Side-chain replacements in an antibody against an FeS cluster biogenesis protein

The target was an FeS cluster biogenesis domain-containing protein from Ligilactobacillus saerimneri. Its binding site combined a glycine-rich loop, neighbouring strands and helices, and the C-terminal tail, with acidic side chains scattered among hydrophobic ones.

Target sequence: MAQITITPAALAILKQKELTDKTMLLITDDAGGKYSIDGGACSIGGKFSIIIVDELEPQYDIKLEGPEGINFYTSNYDMTFLGDGLKLDAKYGALRLSNSNKLLDTFLGIADAKDILAYLDDKSNTEVGNC

Starting antibody Fv: VH: EVQLVQSGAEVKKPGASVKVSCKASGYRFGLRAIYWVRQAPGQGLEWIGEIFKFTGRINFNEKFKSRATLTVDTSTSTAYLELSSLRSEDTAVYYCARGSGFDYWGQGTLVTVSS VL: DIQMTQSPSSLSASVGDRVTITCKASQNILHILAWFQQKPGKAPKGLIRSASHLQSGVPSRFSGSGSGTDFTLTISSLQPEDFATYYCQQAFTSLWTFGQGTKVEIK

Computed backbone of the complex, before any changes:
């Protein structure tokens, strides 16, 4: 059973950004999936983001158990990088993510899936990437 | 073809600021973070920070956090690094690079800080 | 911060030699390590991702191995164009760090 601890400082930021009661993904930026925002084929798994979604794709079937009103989901692939003992904290207005062993990310990105998908549909945004 | 084209060399006095530009073309600017790395003469690579406009992420190596500013202008597809309170040890070639994979690099901008 | 320590700092080798460069991380970074090549006066160029994945266009004489804290870059038969400085880089956390570099001289 995957769990996430959310500190009072982090919870305050989530409330300020109106993310309570939203369905959210916690994923690597370069996971190569539908919401890949900084990697695609060059995935290295070193940066994380919160993605606000209207519905869950089947691969995001792991709920991170946390406080009531906070709804984080992730995938088996992303769990490889997240690990156990997840903690979401905040400093200087930035959300910070750690696990029981180490600090994973000091500044989580936040994006809405609709914005990502709209941007990807724009013809001028054709990607030519090669690792 | 993806290209990152940086502004020209700068000569600055200690205490001044410098603003290096990085103009991107050939891909979806904004869906890739821009990373900044520098290299002092005869030295190795040093990560400065990153900006990812789409997600609002701006992150720094703690060494630079108090003196560095990262911005982007999406209308011109240009990223900027500004480094203030320059010292002689800030003399370096400054590079921008695209995405977490660093798959494309700018040509570098030499910043020389001398009295 | 995760420190990346390369060995050796420099080496000299003849064309055709096998060259091995090591990179040690101060903590477990799984396989999330990259290798870069930099020739004088040029920007760095990516060689290897995820410890062992050759990037497109990189000659097959380059290979990478390792996981956890100990990683190697191997050039199986050194060529004249391989004169360069090589850097490892961890991307396991958001505060990315590079090794100090290994200069490879042809002779």
């Amino acid at each position: 059973m995957a769990q996430i601890t959310i500190t009072p400082a982090a919870l305050a930021i989530l409330k300020q950004k109106e993310l309570t009661d939203k369905t959210m993904l916690l994923i690597t930026d370069d996971a190569g999936g539908k919401y890949s925002i900084d990697g695609g084929a060059c995935s290295i798994g070193g940066k994380f983001s919160i993605i606000i979604v209207d519905e869950l794709e089947p691969q995001y079937d792991i709920k991170l158990e946390g406080p009531e009103g906070i709804n984080f989901y992730t995938s088996n692939y992303d769990m490889t990088f997240l690990g156990d003992g997840l903690k979401l904290d905040a400093k200087y207005g930035a959300l910070r993510l750690s696990n029981s062993n180490k600090l994973l990310d000091t500044f989580l990105g936040i994006a809405d899936a609709k914005d990502i998908l709209a941007y990807l549909d724009d013809k001028s945004n054709t990607e030519v990437g090669n690792c | 073809e993806v290209q990152l084209v940086q502004s020209g060399a700068e000569v600055k006095k200690p205490g001044a600021s410098v603003k290096v530009s990085c103009k991107a073309s050939g891909y979806r600017f904004g869906l890739r973070a821009i990373y900044w790395v520098r290299q002092a003469p005869g030295q190795g690579l040093e990560w400065i920070g990153e900006i990812f406009k789409f997600t609002g992420r701006i992150n720094f190596n703690e060494k630079f956090k108090s003196r560095a500013t990262l911005t982007v202008d999406t209308s011109t597809s240009t990223a900027y690094l500004e480094l203030s309170s320059l010292r002689s040890e800030d003399t370096a070639v400054y590079y921008c690079a695209r995405g977490s994979g660093f798959d494309y690099w700018g040509q570098g901008t030499l910043v020389t800080v001398s009295s | 911060d995760i420190q990346m320590t390369q060995s050796p700092s420099s080496l000299s080798a003849s064309v055709g030699d096998r060259v091995t460069i090591t990179c040690k991380a101060s903590q477990n970074i799984l396989h999330i390590l990259a290798w870069f090549q930099q020739k004088p006066g040029k920007a760095p160029k990516g060689l290897i991702r995820s410890a062992s994945h050759l990037q497109s266009g990189v000659p097959s004489r380059f290979s990478g191995s390792g996981s956890g804290t100990d990683f190697t870059l191997t050039i199986s038969s050194l060529q004249p164009e391989d004169f360069a400085t090589y850097y490892c880089q961890q991307a396991f956390t958001s505060l990315w760090t590079f090794g100090q570099g290994t200069k490879v001289e042809i002779k």

Every statement about binding here was inferred from predicted structures, and nothing was measured. Binder residues are marked VH or VL, and numbering runs sequentially along each chain. Each mutant was built from, and compared with, the best design so far, called the incumbent.

With VL S94N introduced, predicted affinity fell sharply. The serine, in CDR-L3, had hydrogen-bonded to target D105 and the backbone of T106, while its own backbone bonded to target K47 and L104. The mutant could not be placed reliably on the target, suggesting that the larger asparagine did not fit this close network. Serine was retained.

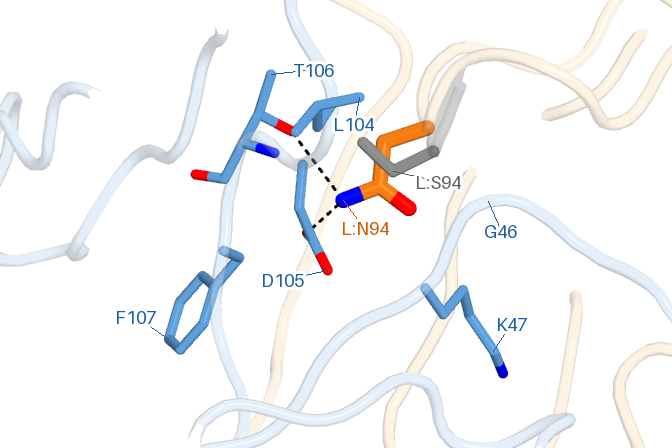
VL S94N near target K47, L104, D105 and T106, with the old side chain gray, the new one orange and target residues blue. Each close-up shows one of several predicted models, with close polar atoms joined by dashes; the text counts only contacts that most of the models share.

Swapping in VH G99I gave a much stronger predicted binder, which became the incumbent. The CDR-H3 glycine had only grazed target D38, and isoleucine only grazed target I44, so direct contacts did not explain the gain. A branched side chain may have restricted the loop's flexibility or filled space within the antibody.

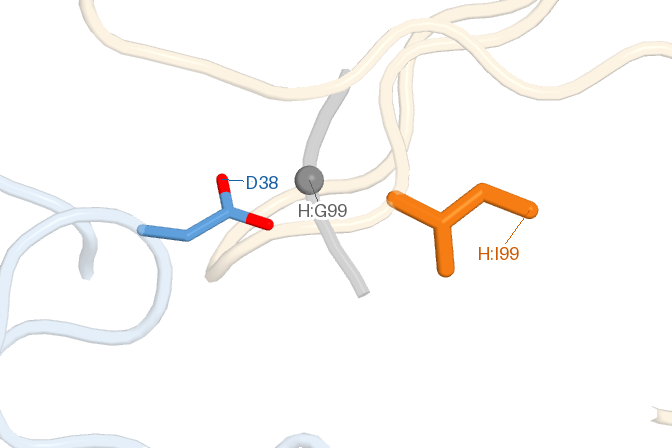
VH G99I beside target D38.

The next mutant paired VH G101D with VL S50N, and its modelled hold was looser. The CDR-H3 aspartate rested against target C42, but in CDR-L2 the serine's hydrogen bond to target S43 gave way to glancing contacts. VH S100 also lost its bond to target D38. These losses may have outweighed the new packing, and neither replacement was kept.

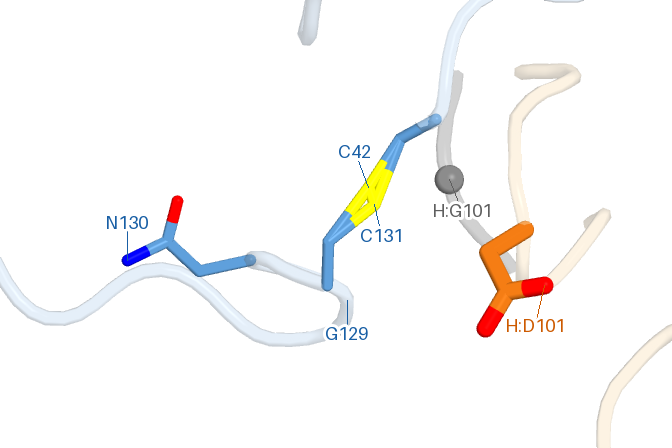
VH G101D with target C42, G129, N130 and C131.

With VH T55K and VH N59L introduced into CDR-H2, computed affinity dropped steeply. Lysine kept threonine's backbone bond to target I110 and added a salt bridge to D29 and a hydrogen bond to S49. Leucine, however, could not reproduce the asparagine's bonds to target D105 and T106. That was a plausible cause, though the two replacements were not separated, and both were discarded.

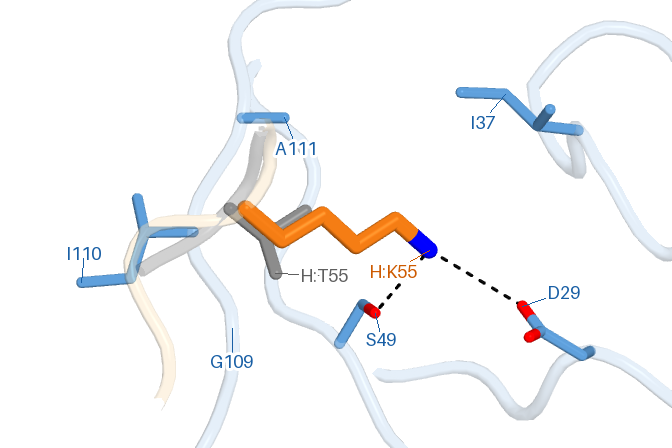
VH T55K with target D29, S49, G109 and I110.

Swapping in VH T55Y left predicted binding much like the incumbent's. The ring extended threonine's packing from target G109 to A111, but the backbone bond to target I110 disappeared, as did one from VH A33 to target D38. Gains and losses apparently balanced, and the incumbent stayed.

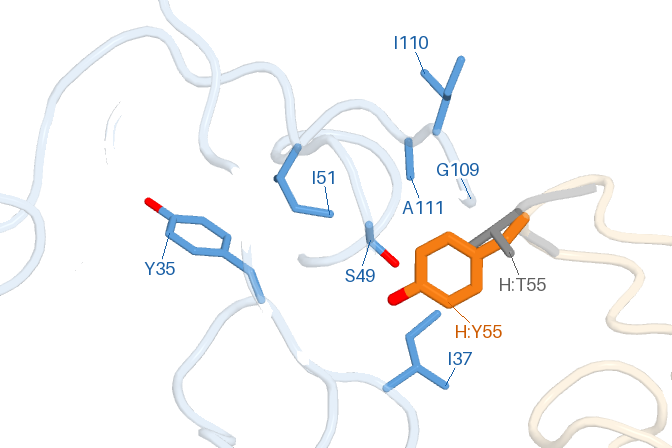
VH T55Y with target I37, G109, I110 and A111.

When VH T55Y was combined with VL S50H, the modelled hold was tighter. Tyrosine again lay against target G109 and A111, this time preserving the backbone bond to I110. Where serine had bonded to target S43, histidine bonded to that residue's backbone and also reached the carboxylate of target D30. Since tyrosine alone had made little difference, histidine probably supplied the gain, perhaps in cooperation with it. Both were carried forward.

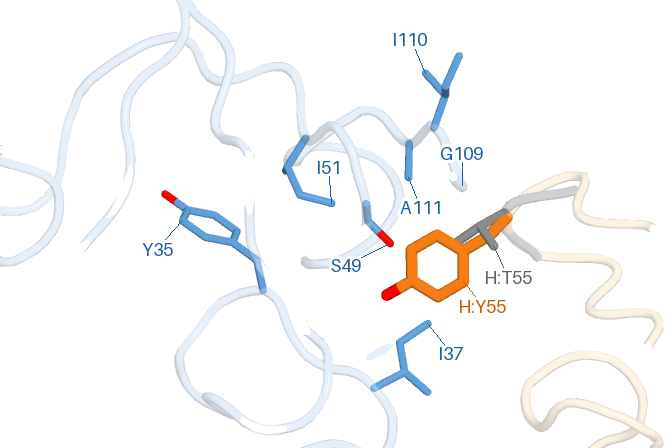
VH T55Y in the double mutant, with target S49, G109, I110 and A111.

With VH G56N introduced, predicted affinity held steady. Glycine and asparagine alike merely brushed target F107, so the added amide found no partner on the target from this CDR-H2 position. The incumbent was unchanged.

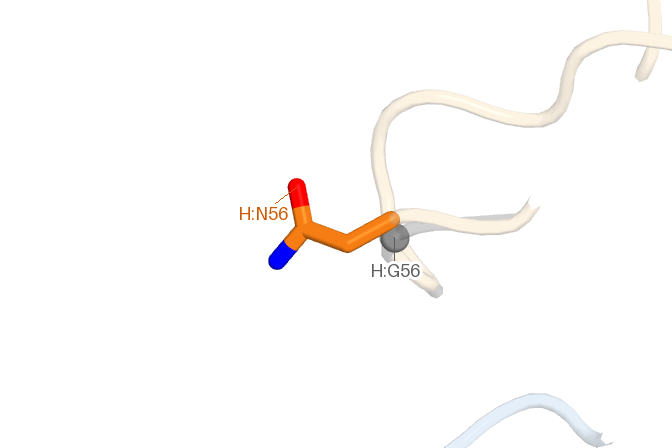
VH G56N, with no target residue near enough to be drawn.

Swapping in VH G26P, VH E50Q and VH G56N produced a stronger predicted binder, and all three entered the incumbent. VH position 26 had no lasting target contact before or after, while VH positions 50 and 56 still only skimmed target K47 and F107. In CDR-H1, however, VH Y27 gained a hydrogen bond to target E127, and VH R32 engaged target I37. Proline may have steadied that loop, but no single replacement could be credited.

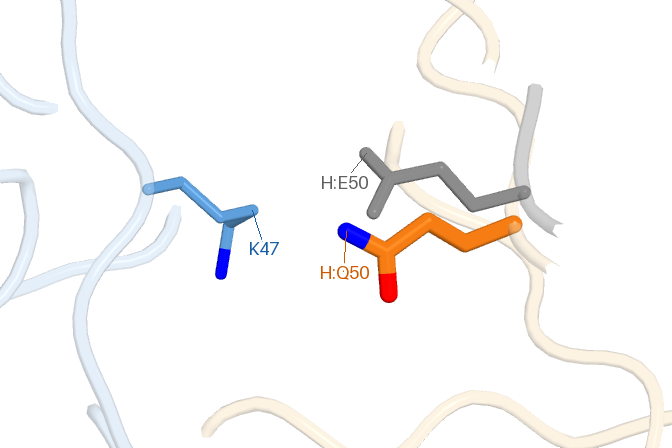
VH E50Q beside target K47.

For VH G30T, VH R32Y and VH F54I together, the computed hold was neither tighter nor looser. Threonine, like glycine, made no steady contact. Tyrosine gave up arginine's salt bridge to target D38 but packed against K123 and bonded to E127, which may have compensated. Isoleucine kept phenylalanine's hydrophobic partners, target I37, I116 and Y119. None was adopted.

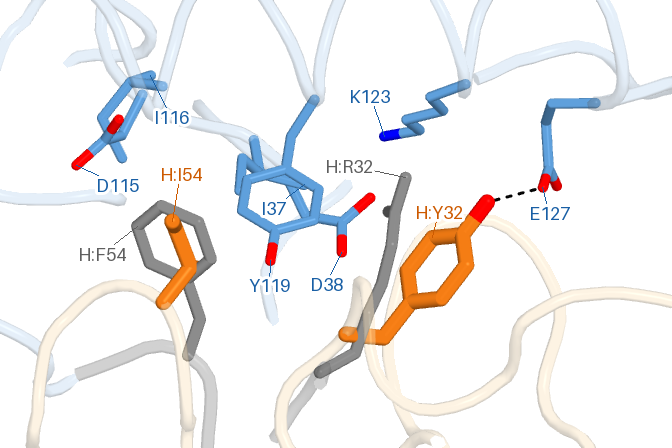
VH R32Y and VH F54I with target I37, D38, I116, Y119, K123 and E127.

With VL Q27D introduced into CDR-L1, predicted affinity stayed level. Glutamine had rested against target K102, and aspartate did the same while adding a salt bridge. The charge pair may have repaid little more than the cost of displacing water from it. Glutamine remained.

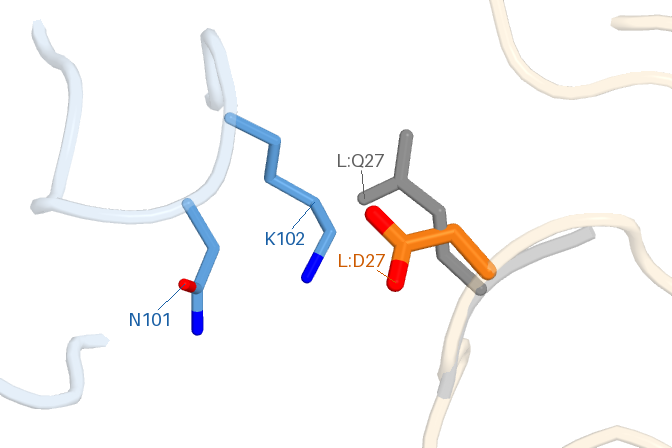
VL Q27D with target N101 and K102.

Swapping in VH R32Y and VH F52Y yielded a far weaker predicted binder, which was set aside. At VH position 32, tyrosine kept a bond to the backbone of target N125 but lost arginine's contacts with I37, D38 and E127. At VH position 52, in CDR-H2, the ring still met target K47 but no longer I37 or D38. Loosening two holds on the same stretch of target loop was a likely explanation.

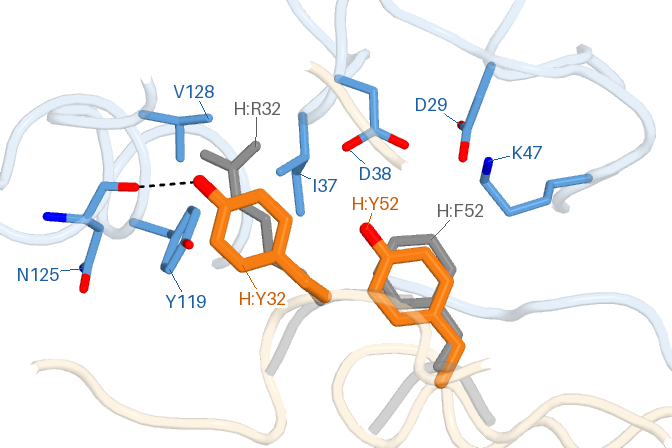
VH R32Y and VH F52Y with target I37, D38, K47 and N125.

When VH F54I was made alone, the modelled hold was about the same. The smaller side chain lost touch with target D115 and I116 but still lay against I37 and Y119. Hydrophobic bulk therefore seemed sufficient here, without an aromatic ring. The incumbent kept phenylalanine.

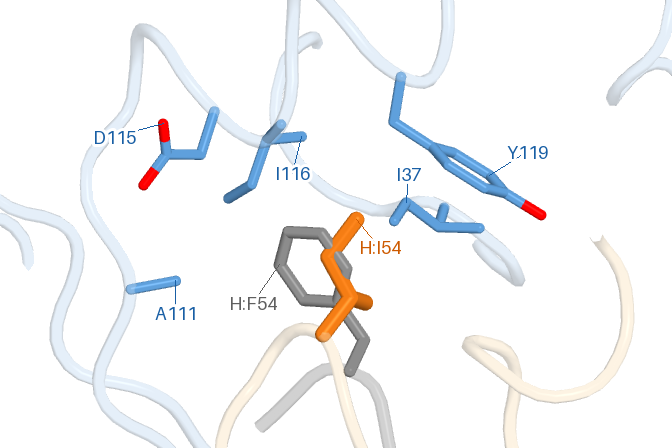
VH F54I with target I37, D115, I116 and Y119.

With VH G30T, VH R32Y and VH Q50E introduced, computed affinity fell, and the mutant was dropped. Threonine again found no steady partner, tyrosine traded the salt bridge with target D38 for contacts with K123 and E127, and glutamate, like glutamine, scarcely met target K47. The first two replacements had been tolerated alongside VH F54I, which cast suspicion on the restored glutamate, although its contacts offered no explanation.

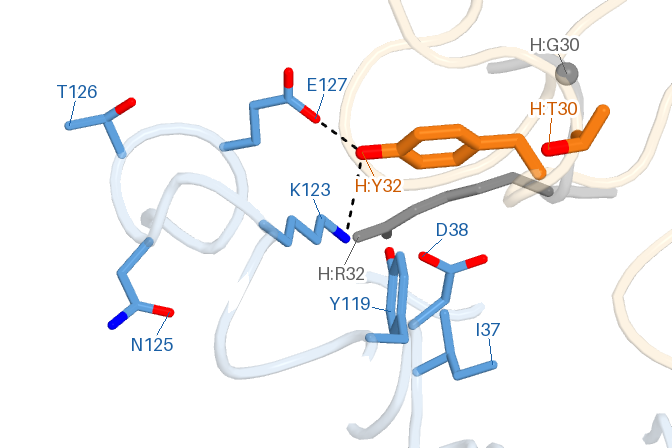
VH R32Y and VH G30T with target I37, D38, K123 and E127.

Swapping in VH R28K, VH R32Y and VH F52I left a weaker predicted binder. Lysine only brushed target S124, where arginine had made no steady contact. Tyrosine barely reached target I37 and D38, and isoleucine retained only K47 among phenylalanine's target partners. New packing by VH L31 apparently could not make up for the lost grip on the loop, and the incumbent stood.

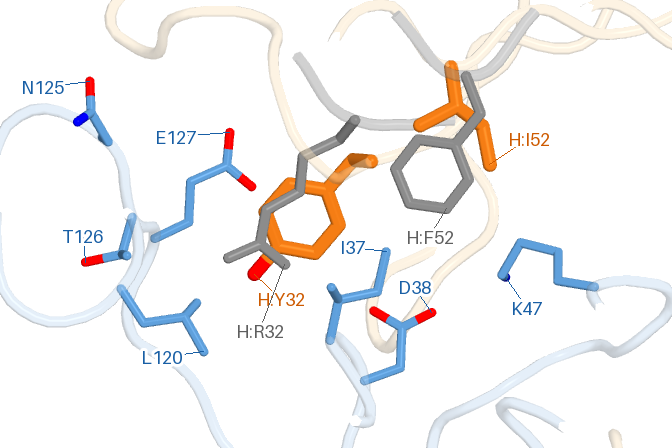
VH R32Y and VH F52I with target I37, D38, K47 and E127.

For the reversion VH Y55T, the modelled hold was much looser, so tyrosine stayed. In this incumbent the ring lay against target I37, S49, G109, I110 and A111, whereas threonine offered only packing against G109 and the backbone bond to I110. Tyrosine had been neutral when first tried, so its value seemed to depend on the replacements adopted since, alongside which it packed more broadly.

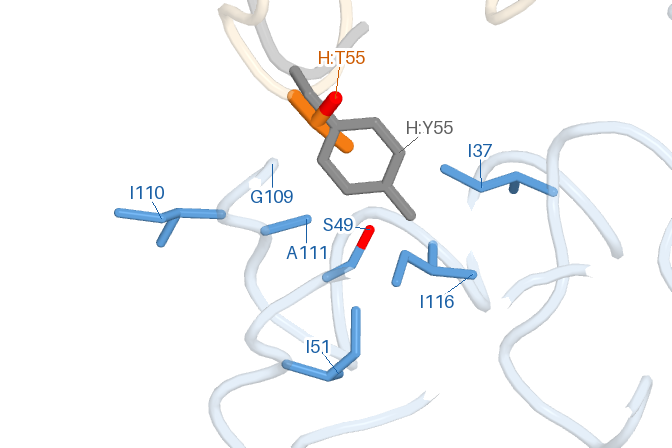
VH Y55T with target I37, S49, G109, I110 and A111.

With VL H50Q, VL S56N and VL T93M introduced, predicted affinity fell a long way. Glutamine bonded to the backbone of target G40 and S43 but lost histidine's bond to D30. Asparagine packed more closely against target N130 than serine had, and methionine extended threonine's contact from target L104 to L103. Elsewhere, VH N59 lost its bond to target D105. The missing bonds to the aspartates may have mattered most, but the replacements were not tested singly, and none was kept.

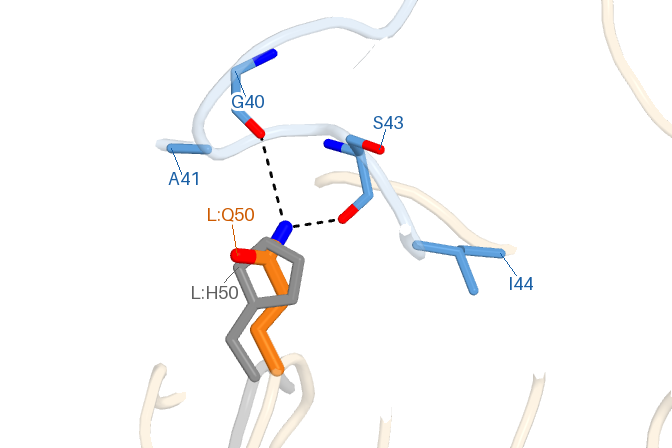
VL H50Q with target G40, A41, S43 and I44, the old binder superimposed on the new pose.

The best design overall carried VH G26P, E50Q, T55Y, G56N and G99I together with VL S50H. It was predicted to bind far better than the starting antibody, and its interface was modelled with confidence.

Final sequence: VH: EVQLVQSGAEVKKPGASVKVSCKASPYRFGLRAIYWVRQAPGQGLEWIGQIFKFYNRINFNEKFKSRATLTVDTSTSTAYLELSSLRSEDTAVYYCARISGFDYWGQGTLVTVSS VL: DIQMTQSPSSLSASVGDRVTITCKASQNILHILAWFQQKPGKAPKGLIRHASHLQSGVPSRFSGSGSGTDFTLTISSLQPEDFATYYCQQAFTSLWTFGQGTKVEIK

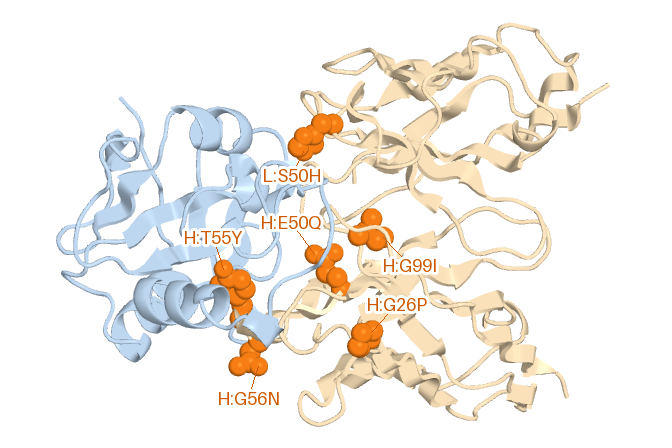
The whole final complex, with the target pale blue, the binder pale orange and side chains that differ from the start as orange spheres.

The predictions favored a binder that surrounded target I37 and D38 with complementary chemistry. VH R32 and R98 supplied positive charge for target D38, while VH F52, F54 and Y55 packed around target I37. VH position 54 accepted isoleucine, but VH position 55 came to need tyrosine's broad ring in preference to threonine. Isoleucine was strongly preferred to glycine at VH position 99, beside target I44, and histidine at VL position 50 suited target D30 and S43. Small polar side chains, VL S94 and VH N59, met target D105 and its neighbours. Proline, glutamine and asparagine at VH positions 26, 50 and 56 were favored as a group.

The predictions argued against asparagine at VL position 94 and against replacing VH R32 and F52 together. Combinations that made VH position 59 hydrophobic, put an amide at VL position 50 or restored glutamate at VH position 50 also fared poorly. An added salt bridge was no assurance of better predicted binding, and close packing with the existing hydrogen bonds to the target's aspartates preserved appeared the safer course.